Mutating an antibody Fv against MSHA biogenesis protein MshK

The surface that this Fv covered on MSHA biogenesis protein MshK, from Comamonadaceae, ran across strands, their neighboring loops and a short stretch of helix, mixing aliphatic side chains with charged ones. All structures and outcomes here were computed rather than measured, so read every effect on binding as a prediction.

Target sequence: MALAFGSTLVTQGASAQVTEPQRIPPISAKAQRGVLRVLAPPEVLMDGQPARLAPGARIRDRNNLMVVSGALLGQELVVRYTRDPLGLVHEVWILRASEAAAGMPPQPAPTPY

Starting Fv: VH: QVQLLESGAVLARPGTSVKISCKASGFTSTYGDDHWVKQRPGQGLEWIGGNYPYIGKTMYDPKFQGRVTITADTSTSTVFMELSSLRSEDTAVYYCARSQNLLNAYWGQGTLVTVSS VL: DIQMTQSPSSLSASVGDRVTITCKASQDIDDSLSWYQQKPEKAPKSLIYYAALLADGVPSRFSGSGSGTDYTLTISSLQPEDFATYYCLQSSSYPWTFGGGTKVEIK

Here is the predicted structure of the unmutated complex.
């Protein structure tokens, strides 16, 4: 407790503007914004509503690395996500605060087929 | 309008129990988390526990050592907190809060509990 | 339990000042951090969620930043209504824990 107070000074750290790398691969253009809470996998809340993770659902952290849903218990996370044809949550990207604050940048129009 | 209305102030003796209510109105969804927060006079905020109706579960801070019970009555949109074996350090304002996500919580007006001998 | 070390515990400032308040978590909380404002004898009010997102109705002079263990609330130009106590809250793991608070007083 006292150590933190003694060490706390006005920092000259990072500039007021921080550039973070783009995700590779990028977040799916079909992914919608949500707030995810993992309760008891596969059971989750999405925007406060009951939802379920699909079998084999992929959850990617702020660095696009895979994470297991059990590691996220009790956290409320701003995400982008997709649903499979059965309505189950299929892909999830946990957003950085900066990504959540900036919204999604415009994406190139997909080529029609 | 979204509102959380708590029950009135309580004067209690040490060793007794108190049960505080928090009635929600104006919410469009029954899926939300209810939380209780303690604030002693002149002190900071302390999370007591939360009720998570989707999974039928309640989580508590271990510091309350089984003295607190949070329950809900969904038919009346009311959540309760009961604190037993009252001590003088339990004198505080108790806030309820509801969030459909934790980020936009709505708060009750607070319930003062005074424990005096 | 994750300990939240909030600093300073109090500060005096004038209208128009830039005010910076910090919270340091004892472990990485992955942006699961909120900021609240509380005026005397009032319930807390949400300001910032997910480290950086403004709650509804909060003026743009409030901003949040940080990541990992270190988080900052900034008021770019202090207004008379901003004299209050500010708290951070981590919601990364149970039990959820508040910082000790920062009282911002008029100079």
């Amino acid at each position: 407790m006292a150590l933190a107070f003694g060490s706390t000074l006005v920092t000259q750290g990072a500039s007021a503007q921080v550039t973070e790398p783009q995700r590779i691969p990028p977040i799916s253009a079909k992914a919608q914004r949500g707030v995810l809470r993992v309760l008891a996998p596969p059971e989750v809340l999405m925007d406060g509503q009951p939802a379920r993770l699909a079998p084999g659902a992929r959850i990617r952290d702020r660095n696009n690395l895979m994470v297991v849903s059990g590691a996220l218990l009790g956290q409320e996370l701003v995400v982008r996500y997709t649903r499979d044809p059965l309505g189950l949550v299929h892909e999830v990207w946990i957003l950085r605060a900066s990504e959540a604050a900036a919204g999604m940048p415009p994406q190139p129009a997909p080529t029609p087929y | 309008q979204v509102q959380l209305l708590e029950s009135g102030a309580v004067l209690a003796r040490p060793g007794t129990s108190v049960k505080i209510s928090c009635k929600a109105s104006g919410f469009t969804s029954t899926y939300g988390d209810d939380h209780w927060v303690k604030q002693r006079p002149g002190q900071g905020l302390e999370w007591i526990g939360g009720n998570y109706p989707y999974i039928g579960k309640t989580m508590y801070d271990p510091k309350f050592q089984g003295r607190v019970t949070i329950t809900a009555d969904t038919s009346t949109s009311t959540v309760f907190m009961e604190l037993s074996s009252l001590r003088s350090e339990d004198t505080a304002v108790y806030y309820c809060a509801r969030s459909q996500n934790l980020l936009n919580a709505y708060w009750g007006q607070g319930t003062l509990v005074t424990v005096s001998s | 339990d994750i300990q939240m070390t909030q600093s300073p515990s109090s500060l005096s400032a004038s209208v128009g000042d830039r005010v910076t308040i910090t919270c340091k978590a004892s472990q990485d909380i992955d942006d699961s951090l909120s900021w609240y404002q509380q005026k005397p004898e009032k319930a807390p009010k949400s300001l910032i969620y997910y480290a950086a997102l403004l709650a509804d109705g909060v003026p743009s002079r409030f901003s949040g930043s940080g990541s990992g263990t270190d988080y900052t609330l900034t008021i770019s130009s202090l207004q008379p209504e901003d004299f209050a106590t500010y708290y951070c809250l981590q919601s990364s793991s149970y039990p959820w824990t508040f910082g000790g608070g920062t009282k911002v007083e008029i100079k």

Numbering is sequential along each chain and follows no antibody scheme. Binder residues are marked VH or VL, and unmarked residues belong to the target. Each candidate was made from the best design so far, called the working design, and compared with it.

The first candidate was VH Asn101Leu, and its predicted classification was strongly affinity-enhancing. In CDR-H3, the asparagine had rested against target Val35 and Glu76, whereas the leucine lay against Val35 and Asp47. A nonpolar side chain probably suited the valine better than an amide, which is costly to pull out of water. The pose also shifted. VH Tyr31 left Pro50 for Gly48 and hydrogen-bonded to Arg37 and Glu76, while VH Tyr54 and VH Ile55 came off Leu39. This became the working design.

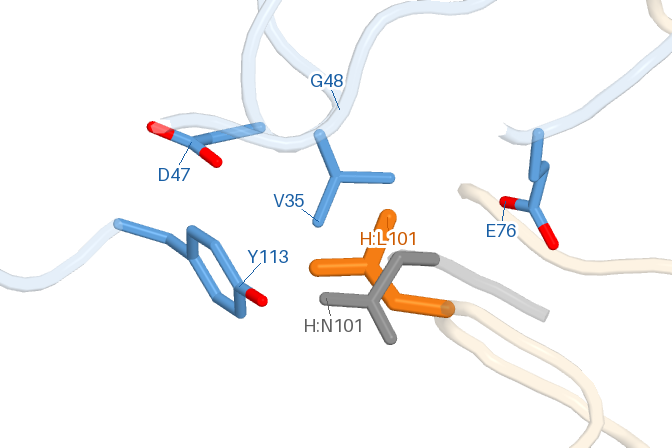
VH Asn101Leu, with the old side chain in gray, the new one in orange, and target Val35, Asp47, Gly48, Glu76 and Tyr113 in blue. Each close-up shows one of several predicted models, with close polar atoms joined by dashes; the text goes by what most predictions agree on, which may be fewer bonds.

Next came VH Tyr31His, and the resulting Fv was predicted to bind about as tightly as the working design. The CDR-H1 tyrosine had hydrogen-bonded to Arg37 and Glu76 and touched Leu45 and Gly48. Histidine made no lasting contact, and VH Ile55 lost Gly74. Those tyrosine bonds may have been worth little more than the bonds to water they replaced. The mutation was not kept.

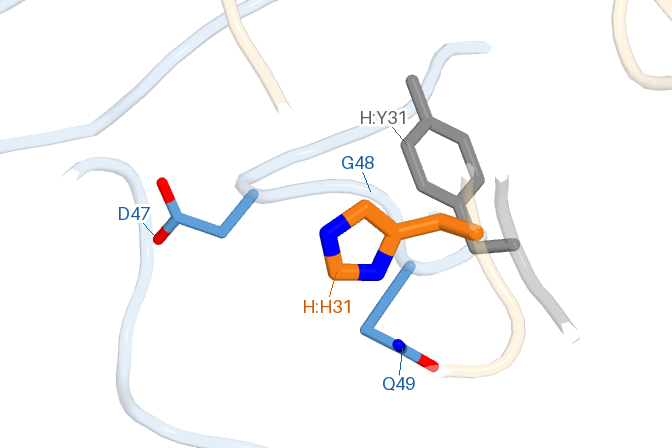
VH Tyr31His near target Asp47, Gly48 and Gln49, with the old binder laid onto the new pose.

Engineered into the working design, VH Leu103Tyr loosened predicted binding. This CDR-H3 leucine had only grazed Glu76. The tyrosine found no steady partner, and VH Ile55 slipped off Gly74. The ring may have fitted the loop poorly, but the contacts did not explain the loss. Leucine stayed.

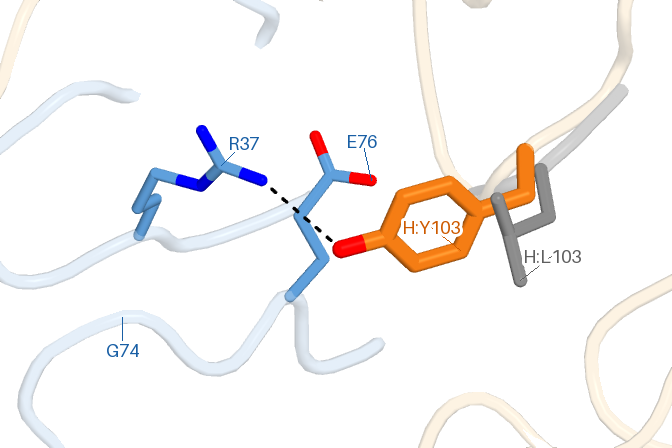
VH Leu103Tyr with target Arg37, Gly74 and Glu76.

In the candidate with VH Leu101Arg, VH Leu102Ile and VL Asp31Tyr, predicted recognition was far poorer. The two leucines had together covered Val35, Asp47, Glu76 and Val78, and the CDR-L1 aspartate had paired with Arg62. No reliable pose emerged, so the new contacts were unknown. Putting a charge beside Val35 and removing a salt bridge were both plausible causes. The set was dropped.

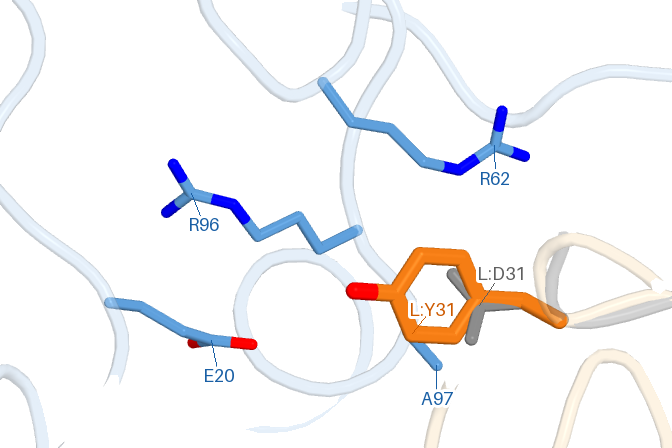
VL Asp31Tyr laid onto the earlier design's pose, with target Glu20, Arg62, Arg96 and Ala97.

In terms of predicted binding, VL Asp31Ile was a step backward. Aspartate had made a salt bridge to Arg62 and a hydrogen bond to the Ala97 backbone. Isoleucine touched Arg62, Arg96 and Ala97, but its side chain could supply neither polar interaction. The shifted pose brought other contacts, including a salt bridge from VL Asp30 to Arg62, which apparently did not compensate. Aspartate was retained.

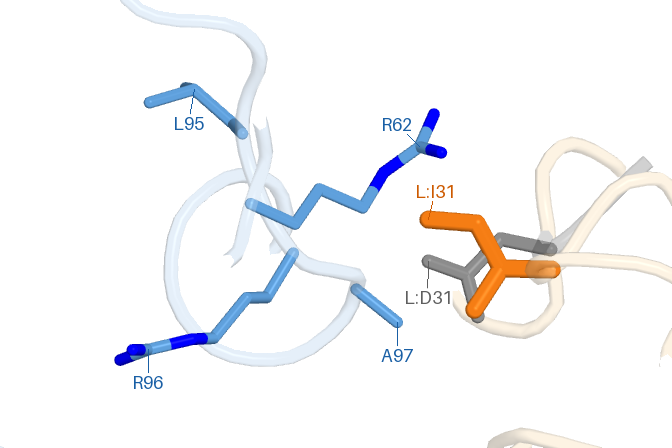
VL Asp31Ile with target Arg62, Leu95, Arg96 and Ala97.

The next candidate combined VH Tyr54Asn, VH Leu101Val and VL Ala52Val. The predicted call was reduced binding. In CDR-H2, VH position 54 traded Leu45 for Leu39, and in CDR-L2, VL Val52 reached Ala101 as well as Ala97. VH Val101 kept Asp47 but lost Val35 as the pose moved. Valine may have been too short there, although no single mutation could be blamed. None was kept.

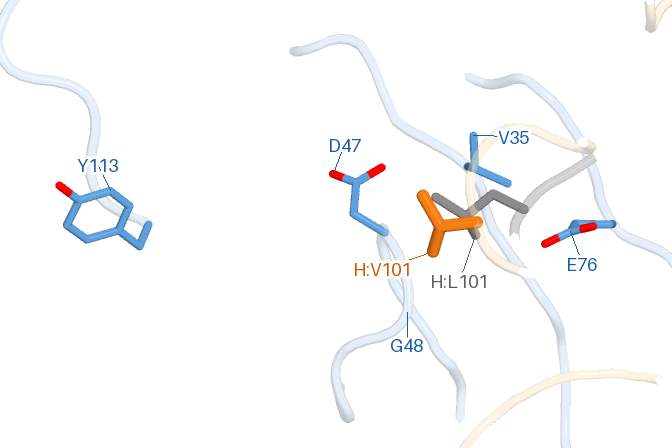
VH Leu101Val with target Val35, Asp47, Gly48, Glu76 and Tyr113.

For VL Ser32Tyr, the computed classification was affinity-enhancing. The CDR-L1 serine had made no stable contact, while tyrosine hydrogen-bonded to the backbone of Glu76. The ring probably carried the hydroxyl across a gap that serine could not span. The gain came despite a shift that cost VL Asp31 its salt bridge to Arg62 and VL Ala52 its contact with Ala97. The mutation joined the working design.

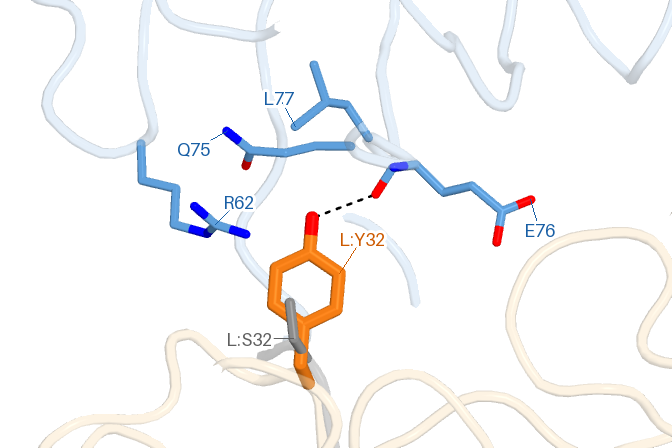
VL Ser32Tyr with target Arg62, Gln75, Glu76 and Leu77.

VH Leu101Asn, VH Leu103Arg and VL Tyr32Ser were evaluated together, and the result was a far looser binder by prediction. VH Asn101 only brushed Val35 and Glu76, VL Ser32 lost the backbone hydrogen bond, and VH position 103 had no steady contact before or after. Undoing both earlier gains probably accounted for much of the drop, though the arginine was not tested alone. The working design stood.

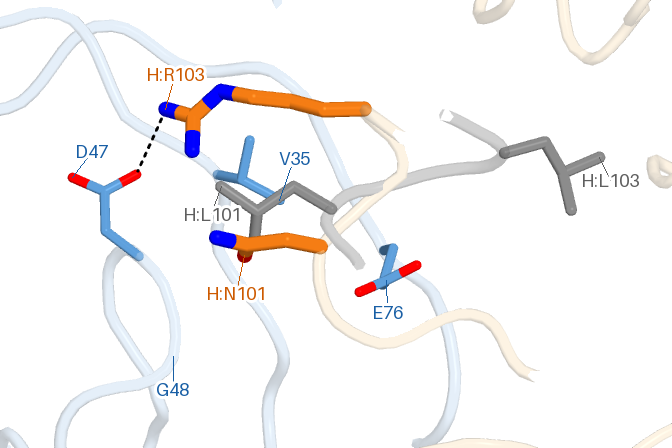
VH Leu101Asn and VH Leu103Arg with target Val35, Asp47, Gly48 and Glu76.

Built into the working design, VH Thr28Pro, VH Gly56Arg and VL Trp96Tyr tightened predicted binding. These positions, in CDR-H1, CDR-H2 and CDR-L3 respectively, made no persistent target contact in either form, so direct contacts offered no explanation. Adding a proline or replacing a glycine can stiffen a loop, but that was only a possibility here. All three were carried forward as a group.

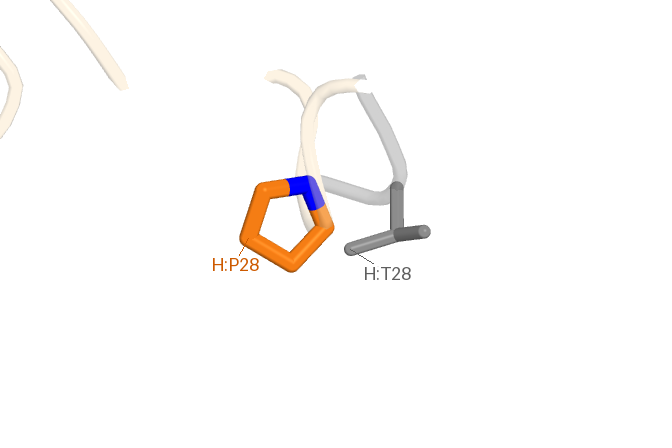
VH Thr28Pro, with no target residue close enough to be drawn.

With VH Asp33Thr, VH Ile55Tyr and VL Asp31Tyr, modeled recognition was far poorer. In CDR-H1, threonine reduced the salt bridge with Arg37 to a glancing contact. VL Asp31, paired with Arg62 again in the working design, gave way to a tyrosine that hydrogen-bonded to Glu20 and lay against Arg62, Arg96 and Ala97. VH Tyr55 kept Gly74 and added Leu39 and a bond to the Val38 backbone. The new contacts seemingly could not replace charge pairing with the arginines, and the candidate was discarded.

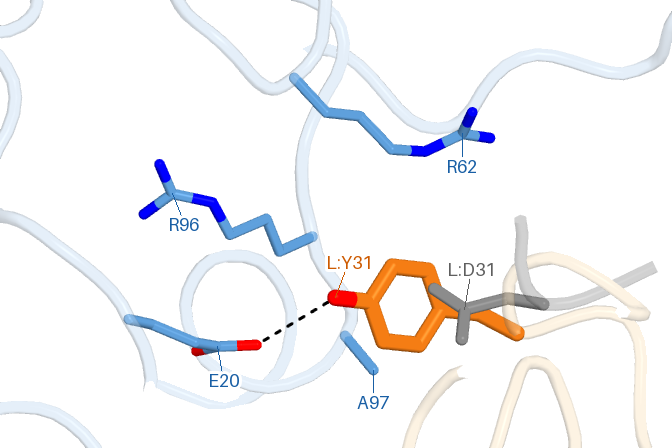
VL Asp31Tyr with target Glu20, Arg62, Arg96 and Ala97.

For predicted binding, the combination of VH Tyr52Phe, VH Ile55Leu and VL Ala51Val was neither a gain nor a loss. VH position 52 skimmed Arg37 with or without its hydroxyl, VH Leu55 added Arg37 to the existing Gly74 contact, and VL Val51 sat more firmly on Ala97 than alanine had. These conservative CDR-H2 and CDR-L2 changes seemed to be tolerated, but they were not adopted.

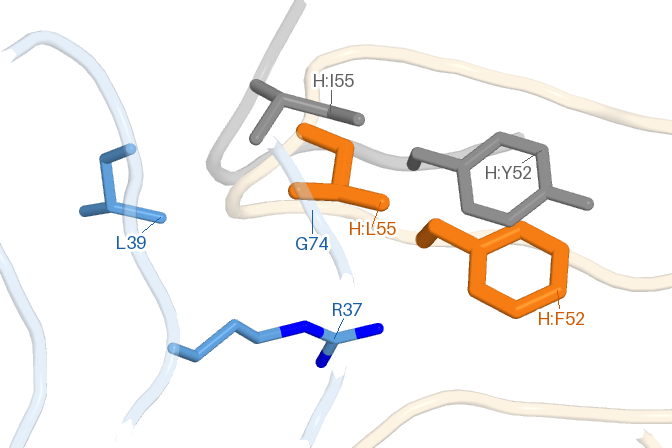
VH Ile55Leu and VH Tyr52Phe with target Arg37, Leu39 and Gly74.

Then came VH Leu102Ala, and the predicted call was sharply reduced binding. This CDR-H3 leucine had nestled against Val35, Glu76 and Val78. Alanine preserved the backbone hydrogen bond to Glu76 but lost all that packing, and the VH Tyr31 hydrogen bonds went too. A methyl group was probably too small to cover the two valines. Leucine stayed.

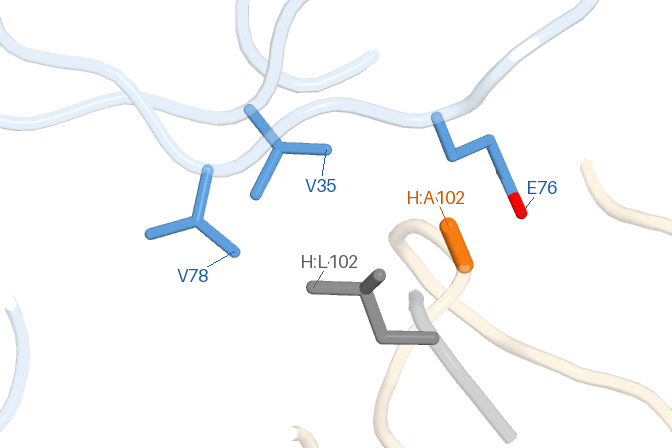
VH Leu102Ala with target Val35, Glu76 and Val78.

The candidate carrying VH Tyr31Arg, VH Leu101Tyr and VL Tyr50Ile was predicted to be strongly affinity-reducing. In a shifted pose, VH Arg31 held none of the tyrosine's contacts, while VH Tyr101 kept Val35 and also touched Asp47. In CDR-L2, VL Tyr50 had hydrogen-bonded to Arg62 and the Leu95 backbone while lying across Val78, Ala97 and Ala100. Isoleucine retained only Val78, making it a likely but unproven culprit. All three were rejected.

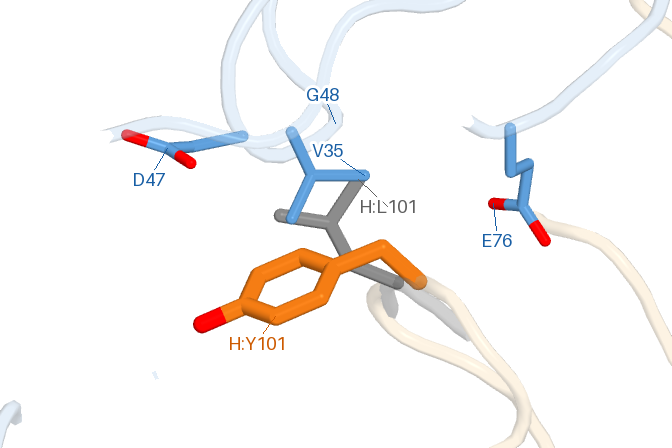
VH Leu101Tyr near target Val35, Asp47, Gly48 and Glu76, with the old binder laid onto the new pose.

VH Leu101Ile, VL Asp31Ile and VL Ala52Tyr gave an Fv expected to bind far more loosely than the working design. VH Ile101 still met Val35, along with Asp47, but VL Ile31 lost the aspartate's polar bonds and touched only Ala97. VL Tyr52 made no steady contact where alanine had grazed Ala97 and Ala101, and the pose moved. VL Asp31Ile had already hurt alone, so it probably contributed. Nothing was carried forward.

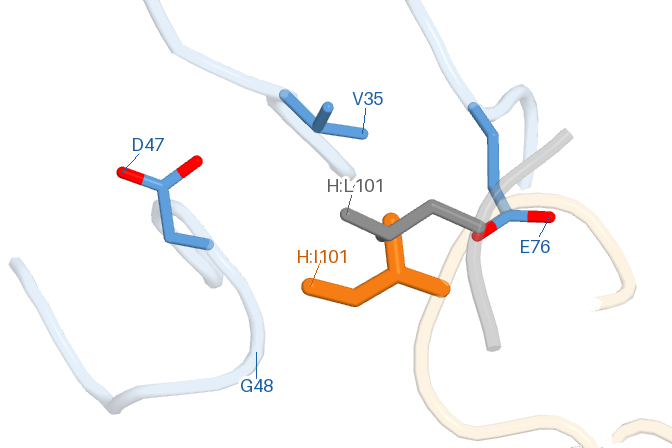
VH Leu101Ile with target Val35, Asp47, Gly48 and Glu76.

Introduced into the working design, VH Tyr31Gln roughly preserved predicted binding. Glutamine gave up the hydrogen bonds to Arg37 and Glu76 and the contacts with Leu45 and Gly48, and made no lasting replacements. Together with the histidine result, this suggested that losing those bonds was not what had weakened other candidates. Tyrosine remained in place.

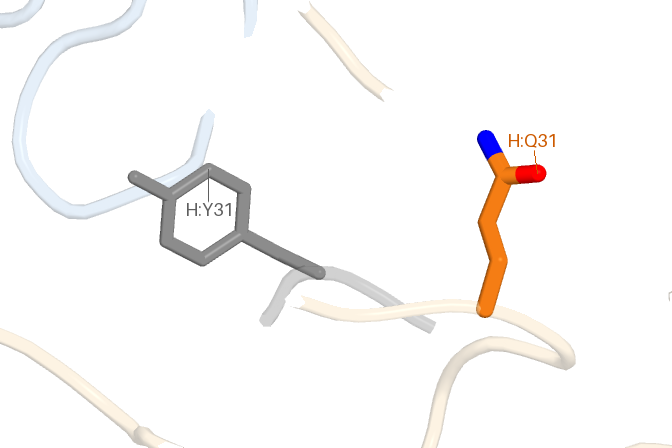
VH Tyr31Gln, with the old binder laid onto the new pose and no target residue near enough to draw.

In the VH Asp33Tyr candidate, predicted recognition was much poorer. Aspartate had formed a salt bridge with Arg37, despite sitting near the like charge of Glu76. Tyrosine lay against Arg37 and hydrogen-bonded to it, but the pose shifted and VH Ile55 left Gly74. The charge pair was apparently worth more than a neutral bond plus relief from repulsion, and the ring's bulk may have added to the cost. Aspartate was kept.

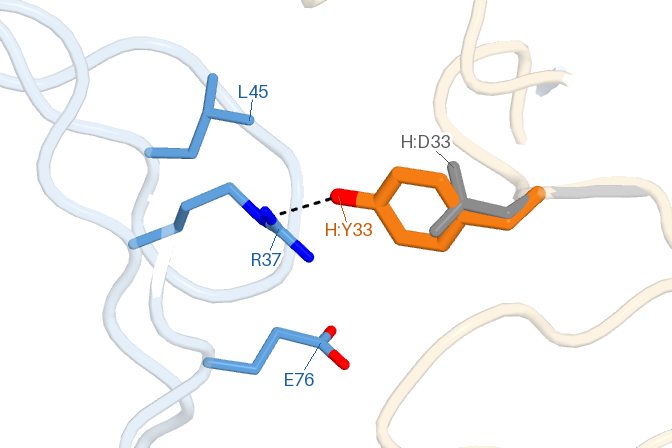
VH Asp33Tyr near target Arg37, Leu45 and Glu76, with the old binder laid onto the new pose.

In terms of computed binding, VL Ala52Ser was a large step backward. Alanine had made only light contact with Ala97 and Ala101 on the helix, and the serine candidate could not be placed with confidence. A hydroxyl may have been unwelcome beside those methyl groups, but such faint contacts did not explain so large a drop. Alanine stayed.

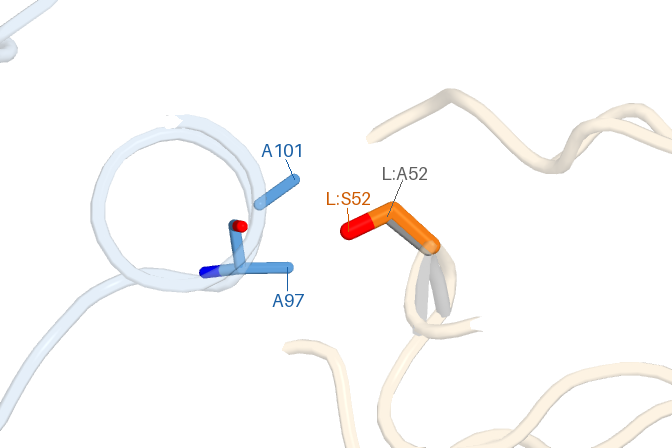
VL Ala52Ser laid onto the earlier design's pose, with target Ala97 and Ala101.

Another candidate combined VH Tyr54Gly, VH Ile55Met and VL Asp30Glu. The predicted call was reduced binding. As the pose shifted, VH Gly54 lost Leu45 and merely brushed Leu39, while VH Met55 kept Gly74 and added Arg37. In CDR-L1, VL Asp30 had held Arg62 through packing, a salt bridge and a backbone hydrogen bond, yet glutamate scarcely met it. Side-chain length may have mattered as well as charge, though the mutations were not separated. The set was not kept.

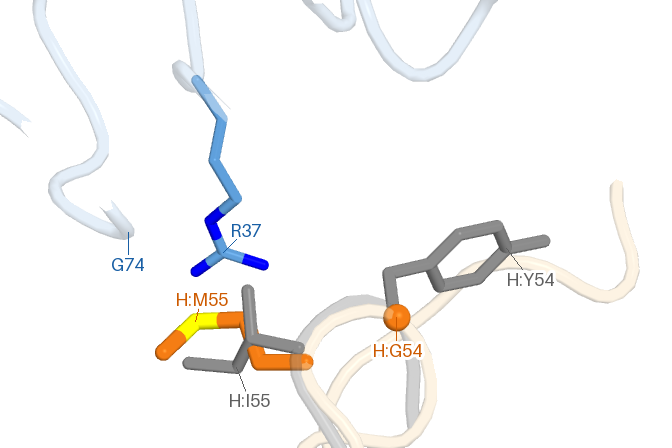
VH Ile55Met and VH Tyr54Gly near target Arg37 and Gly74, with the old binder laid onto the new pose.

The best design overall carried VH Thr28Pro, VH Gly56Arg, VH Asn101Leu, VL Ser32Tyr and VL Trp96Tyr. It was predicted to bind far better than the starting Fv, with a confidently modeled interface.

Final Fv: VH: QVQLLESGAVLARPGTSVKISCKASGFPSTYGDDHWVKQRPGQGLEWIGGNYPYIRKTMYDPKFQGRVTITADTSTSTVFMELSSLRSEDTAVYYCARSQLLLNAYWGQGTLVTVSS VL: DIQMTQSPSSLSASVGDRVTITCKASQDIDDYLSWYQQKPEKAPKSLIYYAALLADGVPSRFSGSGSGTDYTLTISSLQPEDFATYYCLQSSSYPYTFGGGTKVEIK

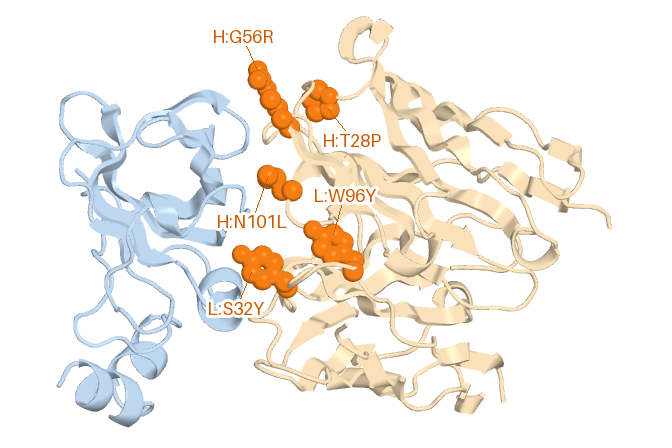
The whole final complex, with the target in pale blue, the binder in pale orange and the side chains that differ from the start as orange spheres.

Against this target, the predictions favored leucines at VH 101 and VH 102, which together covered Val35 and Val78, and aspartates at VH 33 and VL 31 to pair with Arg37 and Arg62. They also favored a tyrosine at VL 32, long enough to reach the Glu76 backbone, and alanine over serine at VL 52 beside the helix. Each of these preferences had a single mutation behind it. VL Tyr50 and VL Asp30 looked worth keeping, but were changed only in combinations, and the benefit of VH Pro28, VH Arg56 and VL Tyr96 belonged to the group.

The predictions argued against shrinking VH Leu102, returning VH 101 to asparagine, placing tyrosine at VH 103, or trading the arginine-facing aspartates for bulky neutral residues, even when that added contacts. VH 31 accepted histidine or glutamine although its tyrosine looked well connected, so a hydrogen bond in a model was not enough to show that predicted binding depended on it.